# Shaping a minibinder for a Rubrobacter MarR family regulator

The binder covers a mostly helical surface of its target, a MarR family winged helix-turn-helix transcriptional regulator from Rubrobacter. This surface includes a glutamate-rich helix, a nonpolar patch around a tryptophan, and a spread of arginines and lysines. All structures and binding effects described here are computed; none is measured.

Target sequence: MNIEGGEALSERLVEDLMSLWRILRGVTNPMKRGEITPQQYWLLRQLWREGPMSIGEIARSLGITQGSATSACQRLERAGMVRRERQAEDERVVLVELTEKGREQYEGWKRRRREVLSGLVSVLDEGEKRELSRLIERVLEAAEERVEEDRR

Starting binder, with 89 residues and three helices: SEEERIIIAILKRIIQPALAEAFNKIDRQLDEVEDREDLREAEDDLIDAIELFEIYEDLPDNPDRRDKDRLLRRLFSVLRRIEELKEAQ

Predicted structure:
């Protein structure tokens, strides 16, 4: 393999990786597909990960005002994705949580992402999967070393 | 397995600075927004950053909570800037 052949192969590999990334994001990302706004997506994700949260907790967690958090929650409530409930023991405490619809929607997006990725990998036989995994590990190790050098 | 733990640790170390740089880039784009296309470009980059952050959060044995909270605050700062600029359109 000559030097020019090696550079051409590297350039093709970079283009192939970029193409794969663009295809995957276009198929799996609900924000790219227009199904949900970025703000709505992240609020649903926070509630999914953390469970019920007060308006104050949401505002602090997201670095937004309580008014903005209230407005975002109202929009999701109108869409049936969340509900707000005052606590019986302290009516000043309002907790926001996912509805069944909101939870299923978010989890459905995660399932589709996994299914698409699994389908793409399934075109490889077991030996090919093992070799690809090994090669990715090598690239990741080199990338980590470069990050450490830049920090110095 | 040991090998999987090593790969996960490497991903955490690569993704964190990549996210910080992505937010820096978006902030610079927003400082220079002149029209709707500039804003769409910044939002597109934010959507990519959100996906990357989700991968980061979903890694096993999630990294330092302080680092995660710092990145999360940056994400929502950028998100708020974009939404404010969209409403000004």
């Amino acid at each position: 393999m000559n030097i020019e052949g090696g550079e051409a192969l590297s350039e093709r590999l970079v283009e192939d990786l970029m193409s794969l990334w663009r295809i995957l994001r276009g198929v799996t990302n609900p924000m790219k597909r227009g199904e949900i706004t970025p703000q709505q997506y992240w609020l649903l994700r926070q509630l999914w990960r953390e469970g019920p949260m007060s308006i104050g907790e949401i505002a602090r967690s997201l670095g937004i005002t309580q008014g903005s958090a209230t407005s975002a929650c109202q929009r999701l409530e109108r869409a049936g994705m969340v509900r707000r409930e005052r606590q019986a023991e302290d009516e000043r405490v309002v907790l926001v949580e996912l509805t069944e619809k909101g939870r299923e929607q978010y989890e459905g997006w995660k399932r589709r992402r996994r299914e698409v990725l699994s389908g793409l990998v399934s075109v490889l036989d077991e030996g090919e999967k093992r070799e690809l995994s090994r090669l990715i590990e090598r690239v990741l190790e080199a990338a980590e070393e470069r990050v450490e050098e830049d920090r110095r | 397995s040991e090998e999987e733990r090593i790969i996960i640790a490497i991903l955490k170390r690569i993704i964190q600075p990549a996210l910080a740089e992505a937010f820096n880039k978006i902030d610079r784009q927003l400082d220079e927004v002149e029209d709707r296309e500039d804003l769409r470009e910044a939002e597109d980059d934010l959507i990519d950053a959100i996906e990357l952050f989700e991968i980061y959060e979903d890694l096993p044995d999630n990294p330092d909570r302080r680092d995660k909270d710092r990145l999360l605050r940056r994400l929502f700062s950028v998100l708020r800037r974009i939404e404010e600029l969209k409403e000004a359109q």

Binder helix 1 lies along the target's acidic stretch from E137 to E148. Helix 2 faces the basic residues and shares the target's W42 with helix 3. Each step makes replacements in the working design, the best binder so far, and is judged against it.

1. Problem: Would the E43→L/D58→I variant bind more weakly than the starting design, or more strongly? Solution: Far more weakly, the prediction says. In binder helix 2, E43 only grazes target P38, but D58 forms salt bridges with target R45, R49 and K110. The variant cannot be placed reliably, so its contacts are unknown. Removing an acid from that basic cluster is a plausible cause, though neither replacement is tested alone. Both are dropped.

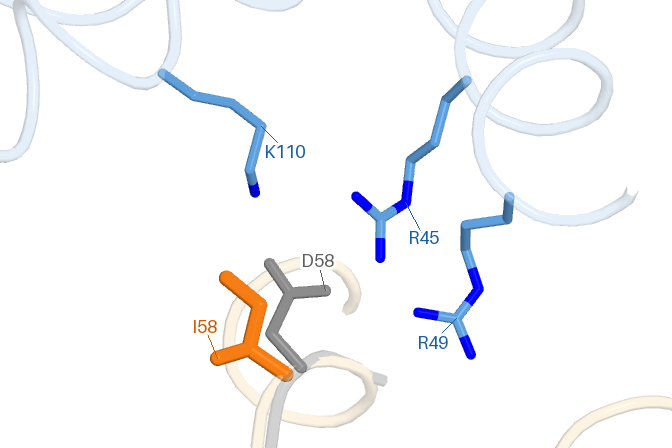
D58→I, laid onto the earlier design's pose, with the old side chain in gray, the new one in orange, and target R45, R49 and K110 in blue. Throughout, dashed lines are the polar contacts of just the one model drawn; the description keeps to bonds found in a majority of the models.

2. Problem: Should I10→R/D31→N go into affinity maturation? Solution: Yes; the pair is predicted to boost binding. In binder helix 1, I10 rests against target L140, E141 and E144. Arginine keeps those contacts and adds a salt bridge to E144, while binder L79 gains contact with target W42. Binder position 31 has no lasting contact before or after, so R10 is the likelier contributor. Both replacements enter the working design.

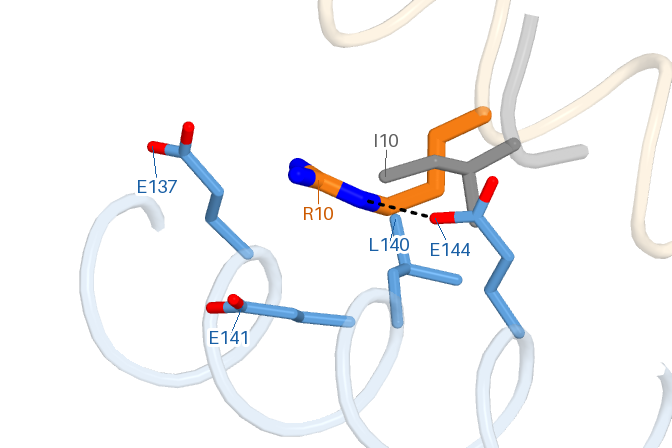
I10→R beside target E137, L140, E141 and E144.

3. Problem: Is there any binding penalty from K86→L? Solution: None is predicted, and no bonus either. K86, near the end of binder helix 3, only brushes target T37, and leucine finds no steady partner. There seems to be little to lose at this edge. K86 stays.

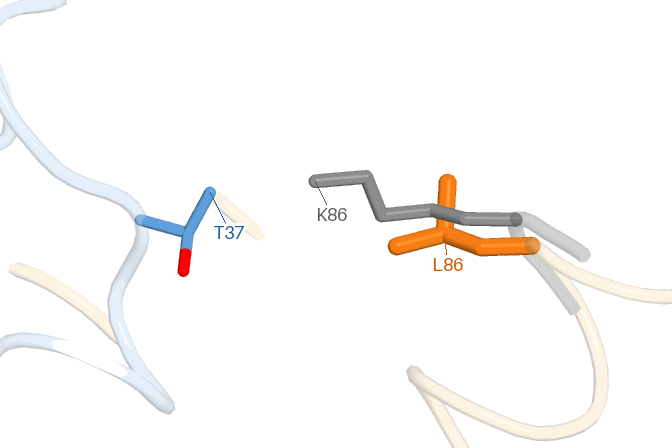
K86→L with target T37.

4. Problem: R80→Q/E83→H would impair recognition of the target. True? Solution: Not true; predicted recognition stays about steady. In binder helix 3, R80 gives up a hydrogen bond to the backbone of target G63, and E83 its packing against target Q39. The new side chains merely skim those partners. Binder D44 also loses a backbone hydrogen bond with target K32. These contacts appear dispensable, but the pair is not adopted.

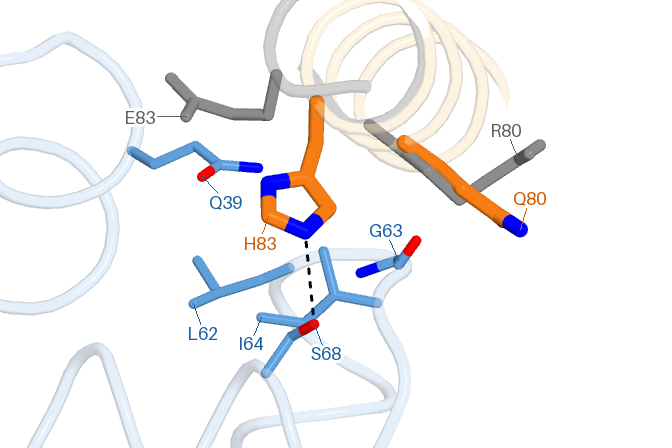
R80→Q/E83→H near target Q39, L62, G63 and I64.

5. Problem: Would I7→F/R10→K help or hurt the interaction? Solution: Neither, really, as modelled. At binder position 7, phenylalanine keeps isoleucine's contact with target E137 and also reaches L140. Lysine at 10 retains only packing against target E144, without the salt bridge. A gain may offset a loss, or both may matter little. The working design is unchanged.

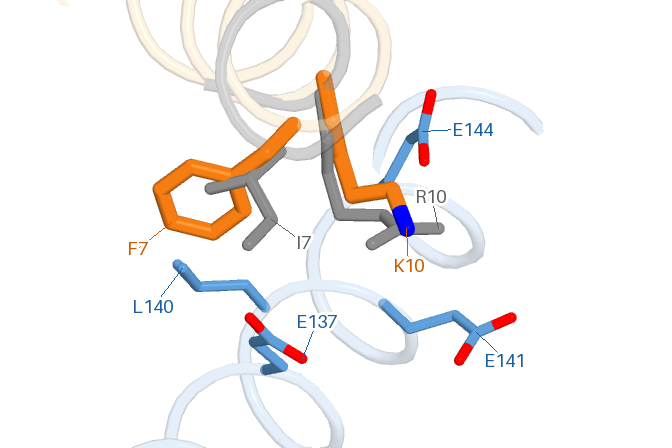
I7→F/R10→K along target E137, L140, E141 and E144.

6. Problem: Would the E57→W/D58→S variant bind more weakly than the working design, or more strongly? Solution: Much weaker binding is expected. Both acids in binder helix 2 pair with target R45 and R49, and D58 also with target K110. Tryptophan only leans on R49, and serine holds no lasting contact. Binder E54 also loses its bonds to target Y106 and R113. Neutral side chains probably cannot replace the charge pairing here, and both acids stay.

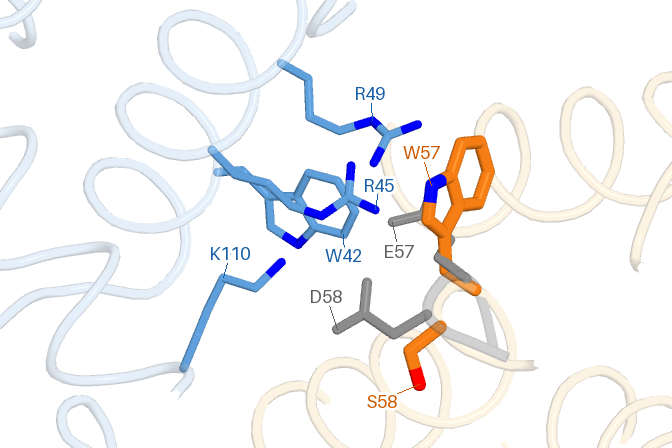
E57→W/D58→S with target W42, R45, R49 and K110.

7. Problem: Should I7→R be carried forward? Solution: Yes; it improves computed binding. Isoleucine offers target E137 only a nonpolar surface, whereas arginine both lies against it and forms a salt bridge. Binder R10 gains a bridge to target E141, although binder R13, L79 and R80 each lose a contact. Extra positive charge plausibly suits this acidic helix. R7 joins the working design.

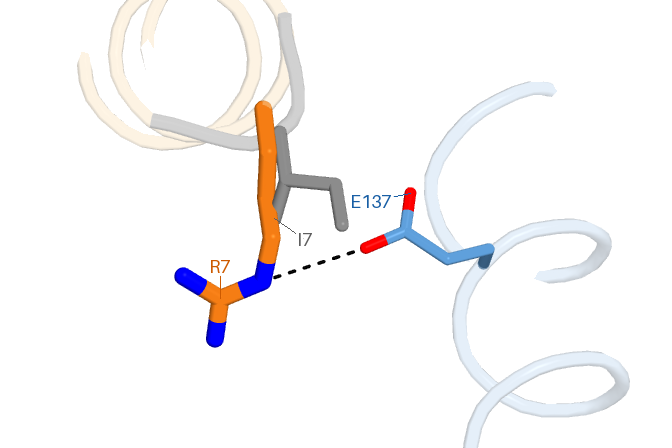
I7→R beside target E137.

8. Problem: Does R10→V/F76→R carry a binding penalty? Solution: The prediction shows neither penalty nor bonus. Valine at binder position 10 loses the bridges to target E137, E141 and E144, and simply touches E144. In helix 3, arginine at 76 leaves target W42, stays against L62 and hydrogen-bonds to the backbone of S61. Binder L79 gains contact with W42. Either the changes compensate, or the R10 bridges matter less than they appear to. Neither replacement is kept.

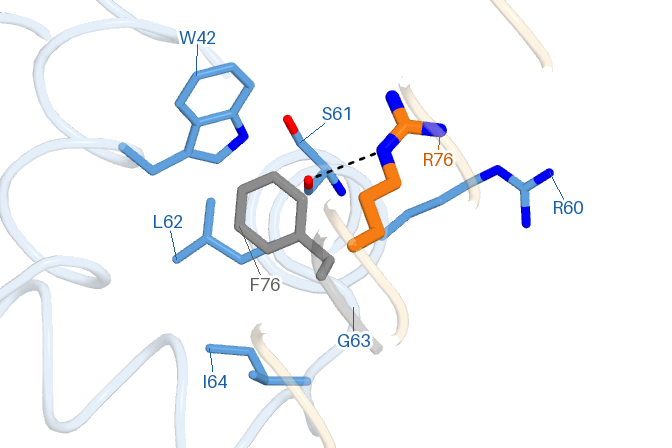
F76→R near target W42, S61 and L62.

9. Problem: R10→Y/I14→W would impair recognition. True? Solution: True; predicted recognition suffers. Tyrosine at binder position 10 forms no salt bridges and lies against target A143, E144 and V147. Binder I14 nestles against target L140, A143 and E144, but tryptophan makes no stable contact. Its ring may be too bulky for that spot, though the two effects cannot be separated. The pair is discarded.

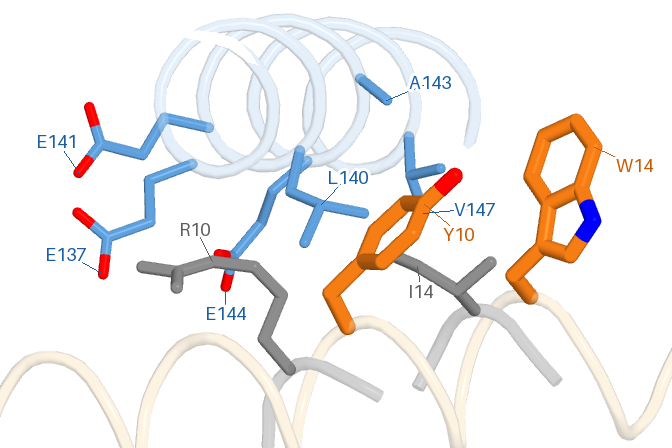
R10→Y/I14→W along target E137, L140, E141, A143, E144 and V147.

10. Problem: Would L11→I/L75→V help or hurt the interaction? Solution: Hurt, according to the prediction. In binder helix 1, L11 touches target L140, and isoleucine loses that contact. In helix 3, the shorter valine at 75 still meets target W42, while binder I50 loses contact with target P38. Both new side chains branch close to the backbone and suit helices less well than leucine, so either could disturb the fit. The leucines stay.

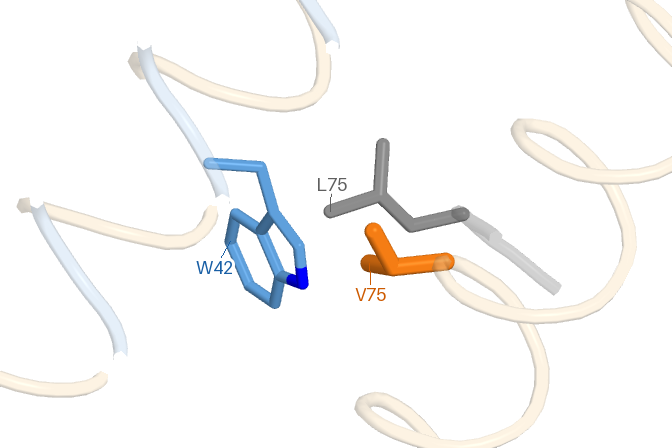
L75→V beside target W42.

11. Problem: Would the E51→D variant bind more weakly or more strongly? Solution: Probably neither; computed binding is roughly equal. In binder helix 2, either acid hydrogen-bonds to target N29 and pairs with target R113, suggesting that the site tolerates a shorter side chain of the same charge. Binder R80 gains contact with target I64, to no evident benefit. E51 remains.

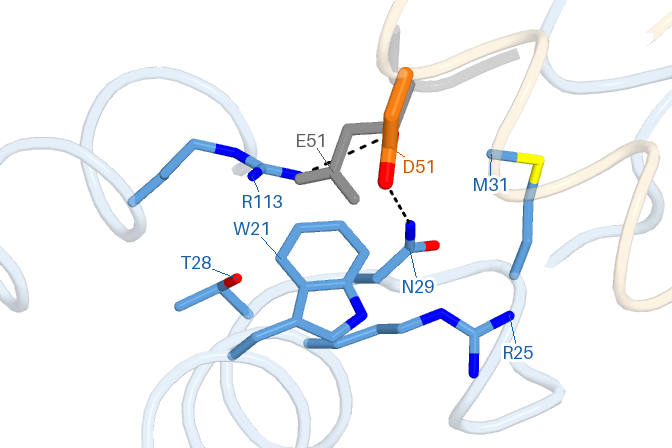
E51→D among target W21, R25, N29 and R113.

12. Problem: Should F76→V/I82→H go into the working design? Solution: Yes; the pair is expected to strengthen binding and is kept. In binder helix 3, F76 touches target W42 and L62. Valine touches only L62, and binder L79 regains contact with W42. Binder position 82 has no steady target partner in either form, and binder R7 loses its hold on target E137. A smaller residue at 76 may let the helix settle better, but the contacts do not clearly explain the gain.

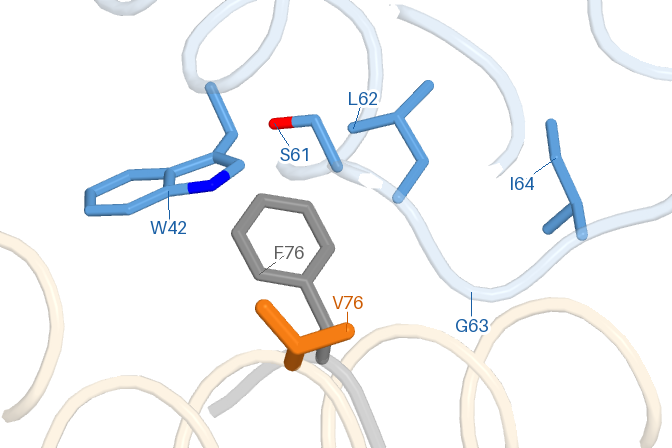
F76→V near target W42, S61 and L62.

13. Problem: Any binding penalty from R10→K/R13→H? Solution: None is computed, nor any bonus. Lysine at binder position 10 keeps the bridge to target E141 and contact with E144, but loses arginine's other interactions. Histidine at 13 gives up a bridge to target E144 and only grazes E144, V147 and R151. Helix 1 apparently has salt bridges to spare. Both arginines remain.

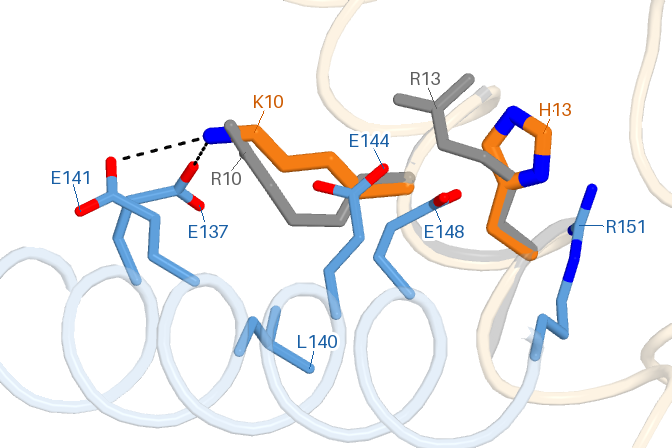
R10→K/R13→H along target E137, E141, E144 and R151.

14. Problem: R13→Q/E57→R would impair recognition. True? Solution: True, and the predicted loss is large. Glutamine at binder position 13 touches target E144 without a salt bridge. At binder position 57, arginine removes the bridges to target R45 and R49 and sets a positive charge beside R49. Since step 13 tolerates losing the bridge from position 13, the charge reversal is the likelier cause. Neither replacement is kept.

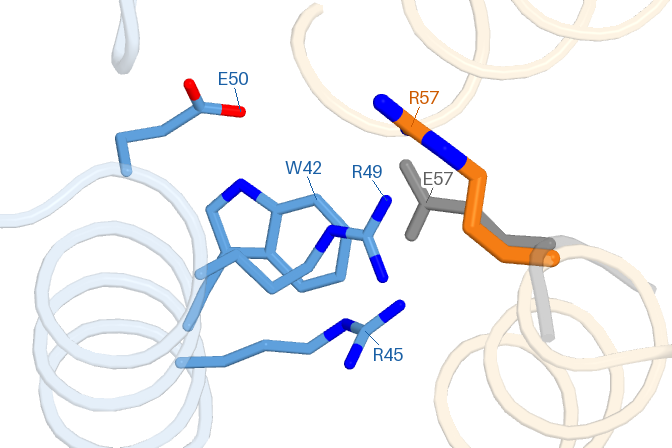
E57→R with target W42, R45, R49 and E50.

15. Problem: Would R13→K help or hurt the interaction? Solution: Neither, by the prediction. Lysine preserves the bridge to target E144 and adds one to E148, while binder R7 pairs again with target E137. The extra bridges bring no clear gain, perhaps because water competes for such charges. R13 stays.

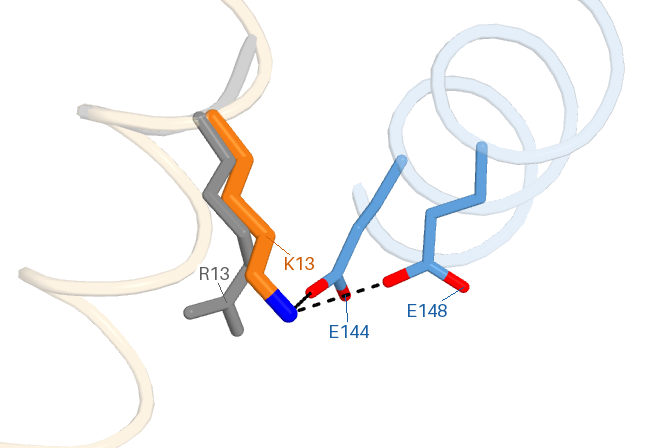
R13→K beside target E144 and E148.

The best design overall comes from step 12 and carries I7→R/I10→R/D31→N/F76→V/I82→H. It is predicted to bind far better than the start, and its interface is modelled with confidence.

Final sequence: SEEERIRIARLKRIIQPALAEAFNKIDRQLNEVEDREDLREAEDDLIDAIELFEIYEDLPDNPDRRDKDRLLRRLVSVLRRHEELKEAQ

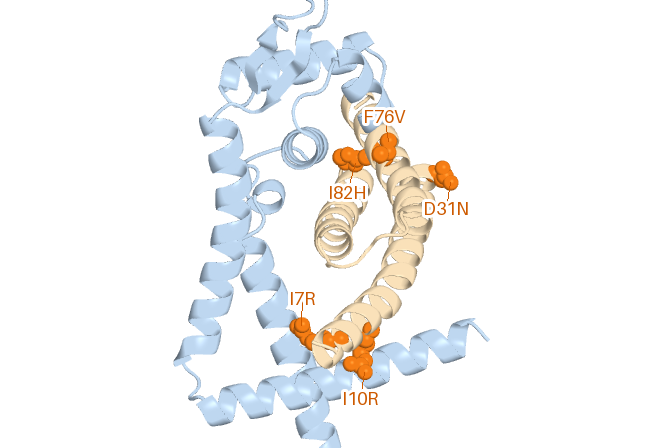
The whole final complex, with the target in pale blue, the binder in pale orange and side chains that differ from the start as orange spheres.

The predictions favor, above all, acids at binder positions 57 and 58, facing target R45, R49 and K110. Every large loss includes removal of one or both, though always within a paired replacement. Binder D44, D48, E51 and E54 extend this acidic face, and aspartate also serves at 51.

They also favor keeping the nonpolar fit: binder L11 and I14 against target L140, and binder I50, F53, L72, L75 and L79 around target W42. Valine at binder position 76 does well together with histidine at 82. Along the target's acidic helix, arginine is favored at binder position 7 and possibly 10, although individual salt bridges there seem expendable. Binder positions 13, 80, 83 and 86 appear more tolerant.

The changes to avoid, on these predictions, are neutralizing or reversing the charges at binder positions 57 and 58, placing large aromatics at 10 and 14 together, and exchanging the leucines at 11 and 75 together for β-branched residues.